Nanobody variants against a Mu-like prophage FluMu N-terminal domain-containing protein

The target was a Mu-like prophage FluMu N-terminal domain-containing protein from Azospirillum, and the sequence used may represent just one domain of it. The binding site lay in the C-terminal half of that sequence, across helical segments and the loops that follow them.

Target sequence: MAKLRLLATVKVAKETTLRPGAVIEVKDPEDEQAASLVARGFARWVKPGDEAEGEALPLDRIIAAIGKLDPANAKHFKGGKPELKALGDVLGADITADQRDQAWAALQG

Starting nanobody (VHH): QLQLVESGGGLVQAGGSMRLSCAASRNVNKYLMGWHRQAPGKQRELVAKILIGAPTYADSVKGRFTISRDNTKNTVYLQMNSLKVEDTAVYYCAATDLPTLKLYWGQGTQVTVSS

The two are predicted to dock like this:
Amino acid sequence: MAKLRLLATVKVAKETTLRPGAVIEVKDPEDEQAASLVARGFARWVKPGDEAEGEALPLDRIIAAIGKLDPANAKHFKGGKPELKALGDVLGADITADQRDQAWAALQG
Amino acid sequence: QLQLVESGGGLVQAGGSMRLSCAASRNVNKYLMGWHRQAPGKQRELVAKILIGAPTYADSVKGRFTISRDNTKNTVYLQMNSLKVEDTAVYYCAATDLPTLKLYWGQGTQVTVSS
């Protein structure tokens, strides 16, 4: 199994659109659709051990996205941390737990 | 404890302007700061909030109100322009410590817009 990280918003199925930072599994690493996405700059192959590496976003943009969330909304904050899905919705891109944790650490006193 | 003290409220004619201030008792640079208001017989509602970058505004005040902060003075402002009678409310300063989700409120300041 190979993995592909999207670098752009891509419609991958009839009712499925993925955004930058999303990782999808590719059963056949010679798949022509996957190769086409890479060739067009819409995706890149994920190296072993790099699956958790997120989209390159400035830390300040992620912190600003935290400020857009509603602290009283359990879909936005769970376990005392902002939720990755809620942040992705604000940013228009998927981010990793490591990126979220770095932004969150900047807000810790 | 964090204490928040609002000032600047009062009586203003419709179409006028008013600036509210909120002084914090200690550093609030990492807090989500906001203004809420409560009109008689209504639920308290968010007016504006700011952490870093662009603020968030309620639709009813967008384009007329501006939230800002001066971190060197631990103070948050609400500039209210083109005031309407329906803006009449008690305005509350709020601060949220996002890591703990603890919410602090000021005592409120009355804004009355007359026609």
């Amino acid at each position: 199994m190979a993995k592909l990280r999207l670098l752009a918003t891509v419609k991958v199925a009839k009712e499925t659109t993925l955004r930058p930072g999303a990782v999808i599994e590719v059963k056949d690493p010679e798949d022509e659709q996957a190769a086409s996405l890479v060739a067009r700059g819409f995706a890149r192959w994920v190296k072993p051990g790099d699956e958790a590496e997120g989209e390159a976003l400035p830390l300040d943009r992620i912190i600003a996205a935290i400020g857009k969330l509603d602290p009283a909304n359990a879909k936005h904050f769970k376990g005392g941390k902002p939720e990755l899905k809620a942040l992705g919705d604000v940013l228009g891109a998927d981010i990793t737990a490591d990126q979220r944790d770095q932004a969150w650490a900047a807000l810790q006193g | 404890q964090l204490q928040l003290v609002e000032s600047g409220g009062g009586l203003v004619q419709a179409g006028g302007s008013m600036r509210l201030s909120c002084a914090a008792s200690r550093n609030v640079n990492k807090y989500l700061m906001g203004w809420h208001r409560q009109a008689p017989g209504k639920q308290r509602e968010l007016v504006a909030k700011i952490l870093i970058g662009a603020p968030t505004y309620a639709d009813s005040v967008k384009g007329r109100f501006t939230i800002s902060r001066d971190n060197t003075k631990n103070t948050v402002y609400l500039q209210m322009n083109s005031l309407k009678v329906e803006d009449t409310a008690v305005y509350y300063c709020a601060a949220t410590d996002l890591p703990t989700l603890k919410l602090y409120w000021g005592q409120g300041t009355q804004v009355t817009v007359s026609s």

Residues are numbered sequentially along each chain, without an antibody numbering scheme. In the starting model, the nanobody's CDR2 lay along the target helix spanning Asp60 to Lys68, CDR3 covered target Pro71 and Trp104, and CDR1 reached target Pro71 and Ala106 to Gln108. However plausible, the structures and binding effects described here were all computed, and none was measured. Each mutant was made from, and compared with, the current lead, which at first was the starting design.

1. Leu101→Trp replaced a CDR3 leucine that rested against Pro71 in a target loop. The modelled interface deteriorated sharply, and the starting design remained the current lead. The mutant could not be placed reliably on the target, so its contacts were unknown. Aromatic rings often stack well on proline, but the large, rigid indole may have needed more room than this position offered.

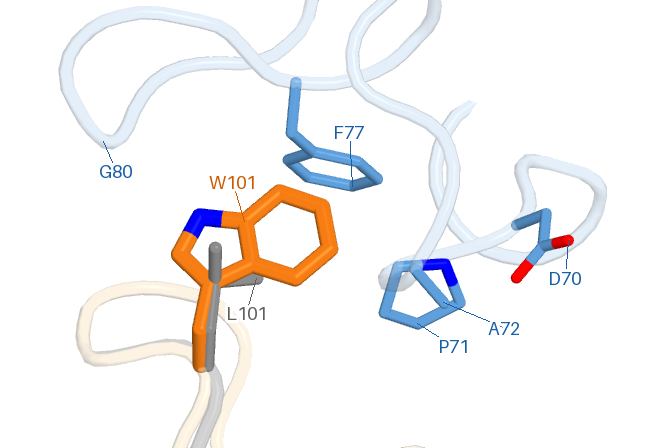
Leu101→Trp overlaid on the lead's pose, with the old side chain in gray, the new one in orange and target Asp70, Pro71, Ala72, Phe77 and Gly80 in blue. Dashes in these pictures mark polar contacts in a single prediction; some don't hold up in repeat predictions, and the text doesn't count them.

2. Thr56→Asp put a negative charge on a CDR2 residue that only grazed target Lys68. Computed binding went down, and threonine was kept. No dependable binding geometry emerged, so there was no evidence of a salt bridge to the lysine. A carboxylate is costly to strip of water, and a nearby positive charge may not have repaid that cost.

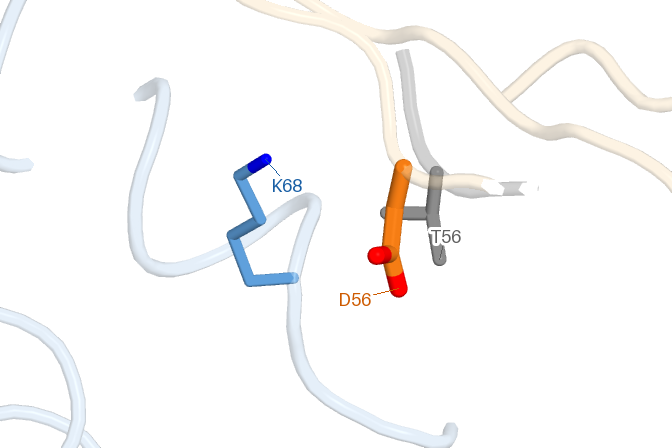
Thr56→Asp beside target Lys68.

3. Pro55→His altered the neighboring CDR2 residue, whose backbone formed a hydrogen bond with target Lys68. The mutant was inferior by the score and was set aside. Its position on the target was uncertain. Although the bond used the main chain, the proline ring restricts backbone rotation and may have held the carbonyl in a suitable orientation.

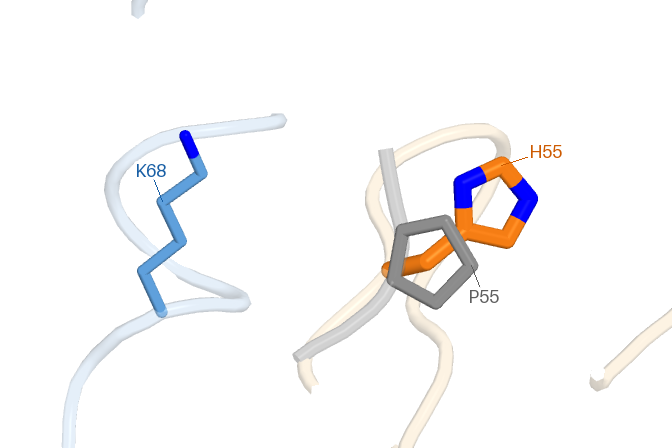
Pro55→His with target Lys68.

4. Leu101→Tyr exchanged the CDR3 leucine lying against target Pro71 for a phenolic side chain. The substitution was predicted to be strongly deleterious, leaving the current lead unchanged. The model offered no trustworthy contacts. Taken with the tryptophan mutant, the result suggested that a broad, flat ring fitted poorly here.

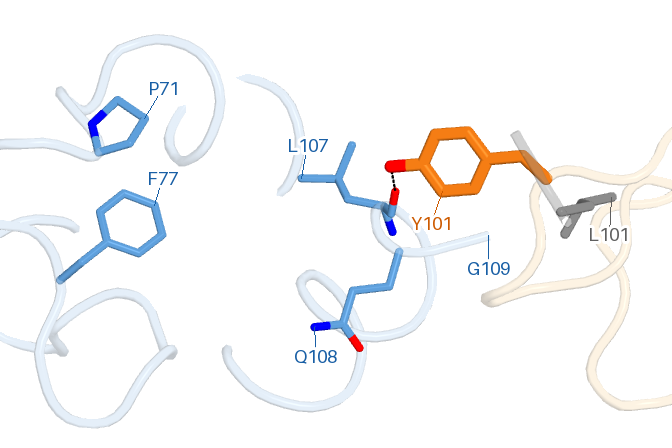
Leu101→Tyr with target Pro71, Phe77, Leu107, Gln108 and Gly109.

5. Leu98→Val shortened a CDR3 side chain that touched both Pro71 and Trp104 of the target. Computed binding fell steeply, so leucine stayed. The complex was too uncertain to inspect. Leucine had bridged a target loop and a helix, and valine, though also nonpolar, probably lacked the reach to do so.

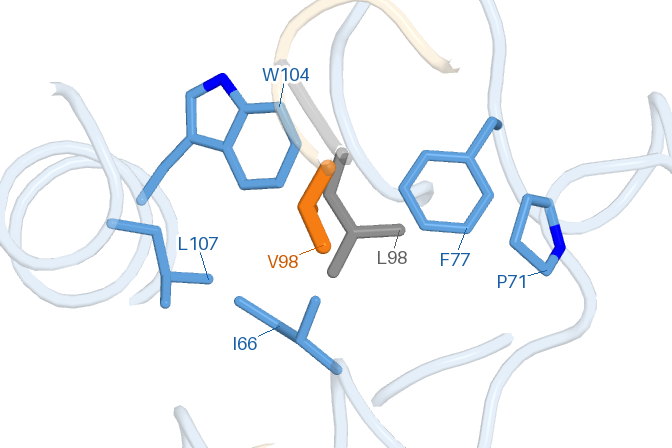
Leu98→Val overlaid on the lead's pose, among target Ile66, Pro71, Phe77, Trp104 and Leu107.

6. Thr96→Lys introduced a long, charged side chain where a compact CDR3 threonine met target Pro71. This was computed to be highly unfavorable and was not carried forward. No clear bound arrangement was obtained. The proline ring offers nothing to pair with a charge, and lysine may also have crowded the nanobody residues gathered around it.

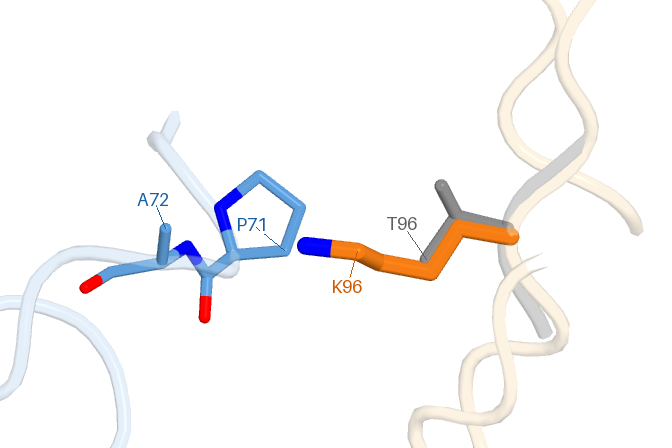
Thr96→Lys superimposed on the lead's pose, near target Pro71 and Ala72.

7. Pro55→Trp placed a bulky aromatic group at the CDR2 position whose main chain bonded to target Lys68. By the score the mutant was far inferior, and proline was retained. Its docking was unresolved. Both histidine and tryptophan removed the ring's restraint on the backbone, and the extra bulk of tryptophan might account for the larger loss.

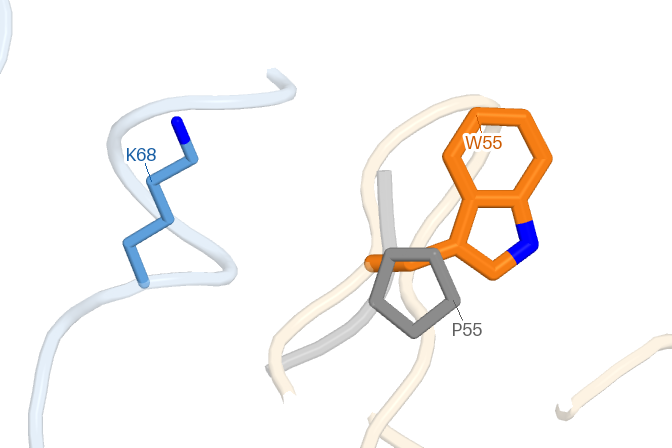
Pro55→Trp next to target Lys68.

8. Lys49→Leu removed the amino group of a CDR2 lysine that was hydrogen-bonded to the backbone of target Leu69. The modelled interface deteriorated severely, and the current lead stood. New contacts could not be assigned with confidence. A leucine side chain cannot donate a hydrogen bond, so the target's carbonyl would presumably have been left without its partner.

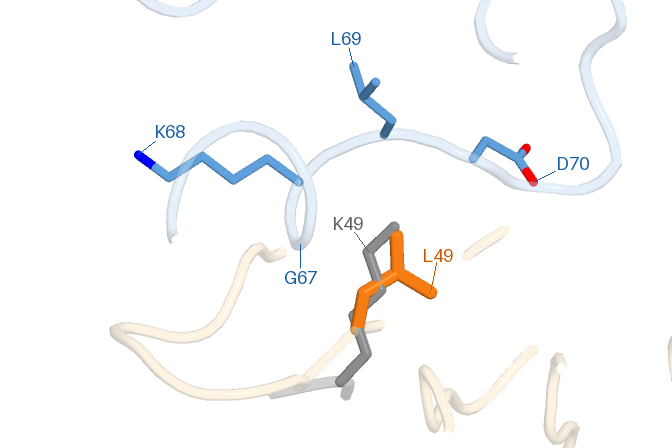
Lys49→Leu with target Gly67, Lys68, Leu69 and Asp70.

9. Pro99→Gly took away a CDR3 ring that sat against target Trp104 and Gln108. A large drop in computed binding followed, and the substitution was discarded. The prediction did not settle on a binding mode. Glycine probably cost both a nonpolar surface facing the indole and some of the loop's stiffness.

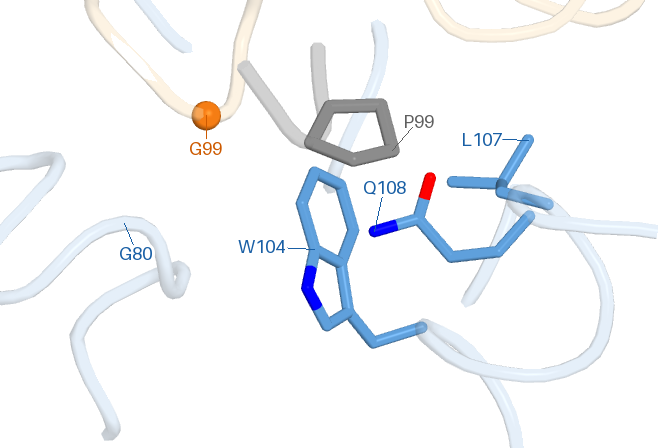
Pro99→Gly with target Gly80, Trp104, Leu107 and Gln108.

10. Lys49→Val put a short, branched residue in place of the CDR2 lysine that bonded to the main chain of target Leu69. It was predicted to be very deleterious, and lysine remained. No reliable complex was produced. With two nonpolar residues of different size faring similarly, loss of the long, charged hydrogen-bond donor seemed the likeliest cause.

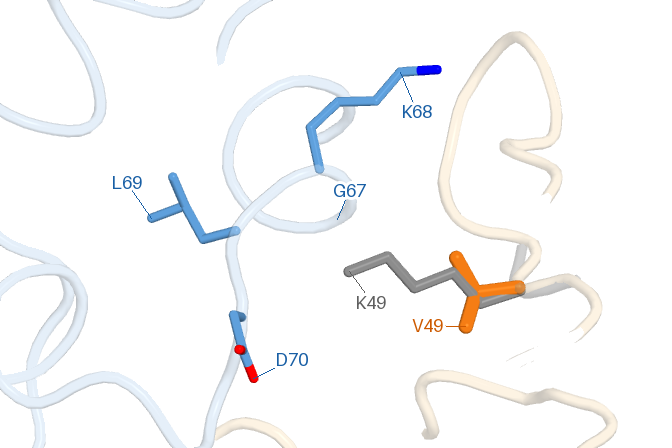
Lys49→Val overlaid on the lead's pose, beside target Gly67, Lys68, Leu69 and Asp70.

11. Pro99→Tyr swapped the CDR3 proline that contacted target Trp104 and Gln108 for an aromatic residue. The exchange was computed to be strongly unfavorable and was dropped. The mutant's orientation remained in doubt. Since neither removing nor enlarging the side chain was tolerated, proline's compact shape or its backbone restraint appeared to matter.

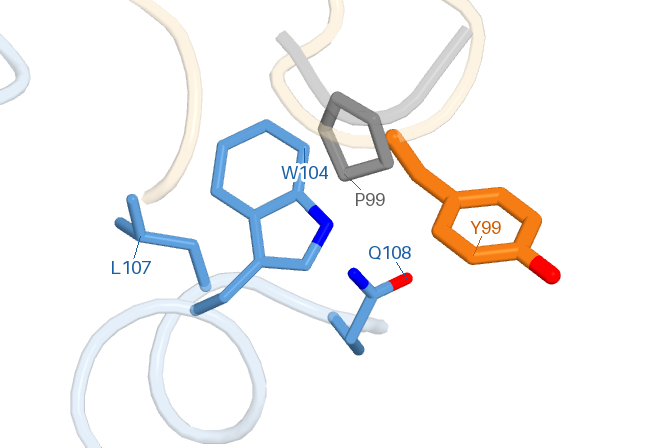
Pro99→Tyr superimposed on the lead's pose, with target Trp104, Leu107 and Gln108.

12. Leu51→Val trimmed a CDR2 leucine nestled among target Ile63, Gly67 and Leu107. Computed binding went down substantially, and the current lead was unchanged. The valine's contacts could not be established. A glycine leaves a hollow on a helix surface, and leucine may have filled the one at target Gly67 in a way the shorter valine could not.

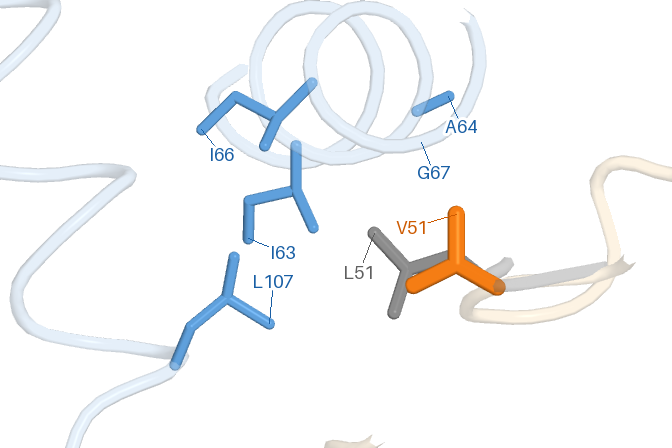
Leu51→Val overlaid on the lead's pose, with target Ile63, Ala64, Ile66, Gly67 and Leu107.

13. Leu51→Asn brought a polar amide to the same CDR2 position, facing target Ile63, Gly67 and Leu107. This mutant scored as greatly inferior, so leucine was kept. It had no well-defined placement on the target. Asparagine resembles leucine in outline but has hydrogen-bonding groups to satisfy, so the two mutants at this position implied a need for both reach and nonpolar character.

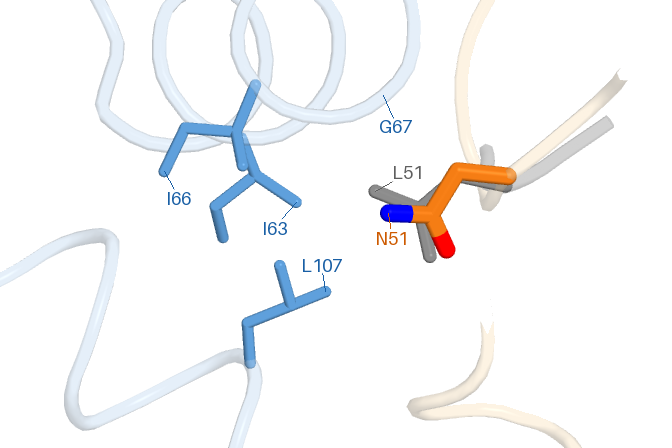
Leu51→Asn with target Ile63, Ile66, Gly67 and Leu107.

14. Leu32→Val shortened a CDR1 side chain that leaned on target Pro71. The modelled interface improved, and the mutant became the current lead. Val32 gave up the proline contact and only brushed target Gly67, while nanobody Leu98 gained a contact with target Ile66. The benefit may therefore have been indirect, with a smaller CDR1 residue leaving CDR3 room to settle against the helix.

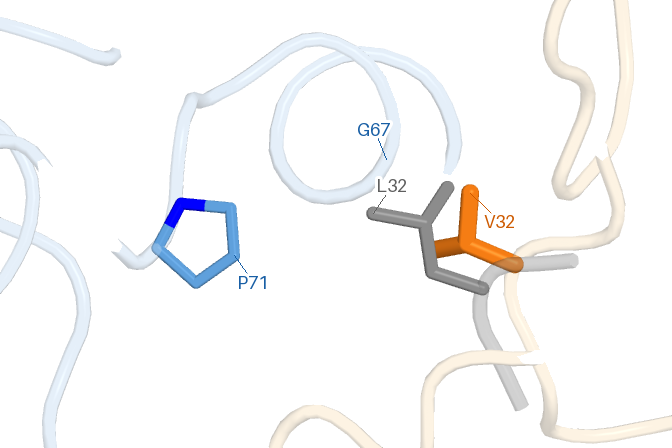
Leu32→Val with target Gly67 and Pro71.

15. Ile52→Met, made in the lead carrying Val32, changed a CDR2 residue that lay against Asp60, Ile63 and Ala64 of the target helix. The predicted effect was severely deleterious, and isoleucine was retained. The bound structure could not be modelled with any assurance. Methionine is also nonpolar, but its flexible, unbranched chain probably matched this part of the helix less well than the stiffer isoleucine.

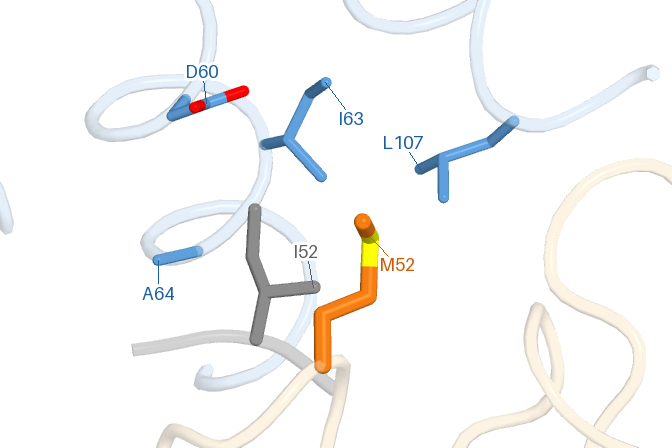
Ile52→Met with target Asp60, Ile63, Ala64 and Leu107.

16. Asp97→Asn neutralized a CDR3 residue that had no persistent contact with the target. The substitution was predicted to be beneficial and joined Val32 in the current lead. Asn97 made no consistent contact either, so the contacts did not explain the gain. An effect on loop conformation or longer-range electrostatics was possible but remained conjecture.

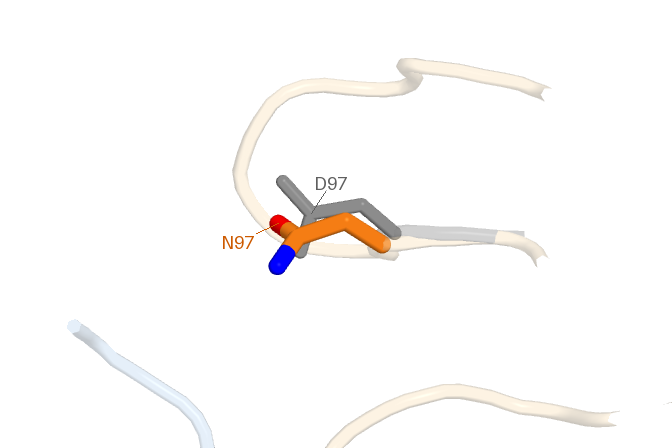
Asp97→Asn, with no target residue near enough to be drawn.

17. Leu101→Met changed the CDR3 leucine, which in the current lead made only glancing contact with target Pro71. Computed binding went up, and the substitution was carried forward. Met101 lay against both Pro71 and Phe77 of the target. Its slender, flexible chain could probably follow a surface that the rigid tryptophan and tyrosine rings could not, although those had been tried before Val32 and Asn97 were present.

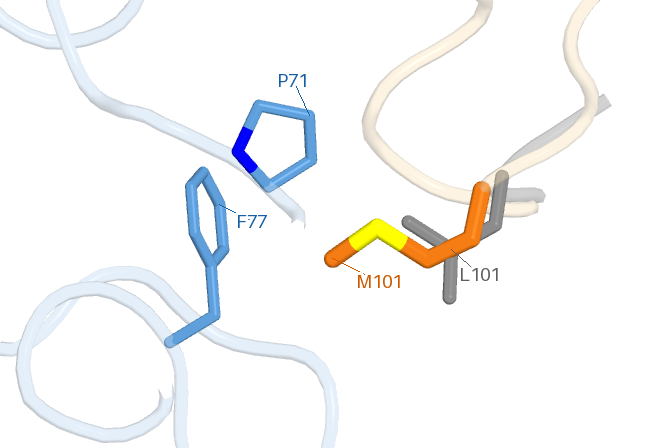
Leu101→Met with target Pro71 and Phe77.

The best design overall was Leu32→Val/Asp97→Asn/Leu101→Met. It was far superior to the starting nanobody by the score, and its interface was predicted with confidence.

Final nanobody: QLQLVESGGGLVQAGGSMRLSCAASRNVNKYVMGWHRQAPGKQRELVAKILIGAPTYADSVKGRFTISRDNTKNTVYLQMNSLKVEDTAVYYCAATNLPTMKLYWGQGTQVTVSS

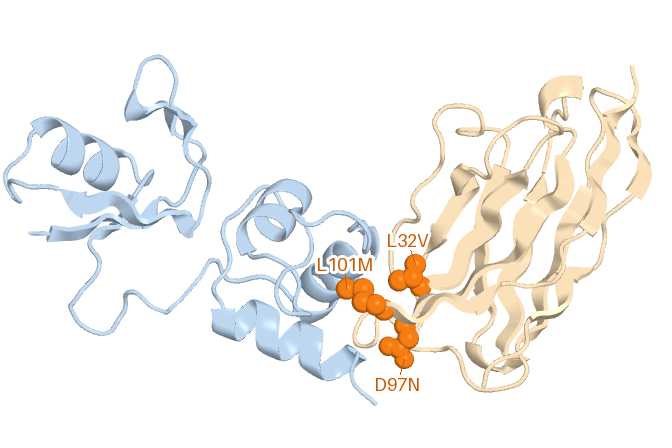
The whole final complex, with the target in pale blue, the nanobody in pale orange and the side chains of Leu32→Val/Asp97→Asn/Leu101→Met as orange spheres.

The predictions favored a binder with two closely fitted nonpolar patches. In CDR2, Leu51 covered target Ile63, Gly67 and Leu107, while Ile52 met target Asp60, Ile63 and Ala64, and both positions preferred their original branched side chains. In CDR3, a full-length Leu98 reached target Ile66, Pro71, Phe77 and Trp104, a compact Pro99 met target Trp104, Leu107 and Gln108, and a flexible Met101 lay over target Pro71 and Phe77. Beside these patches, the models preferred the smaller valine at nanobody position 32 and the neutral asparagine at 97.

The favored hydrogen bonds all involved a backbone. Nanobody Lys49 served as a long donor to the main chain of target Leu69, and the backbones of nanobody Ala54 and Pro55 bonded to target Lys68. Nanobody Lys30 bonded to the main chain of target Gln108, though neither it nor Ala54 was varied.

On the nanobody, the predictions argued against replacing either interface proline, making position 49 nonpolar, shortening Leu51 or Leu98, and placing large aromatic rings at 101. They also disfavored an amide at 51, methionine at 52, aspartate at 56 and lysine at 96. Hydrophobicity alone was a poor guide to predicted binding, since each nonpolar position appeared to need its own length and branching.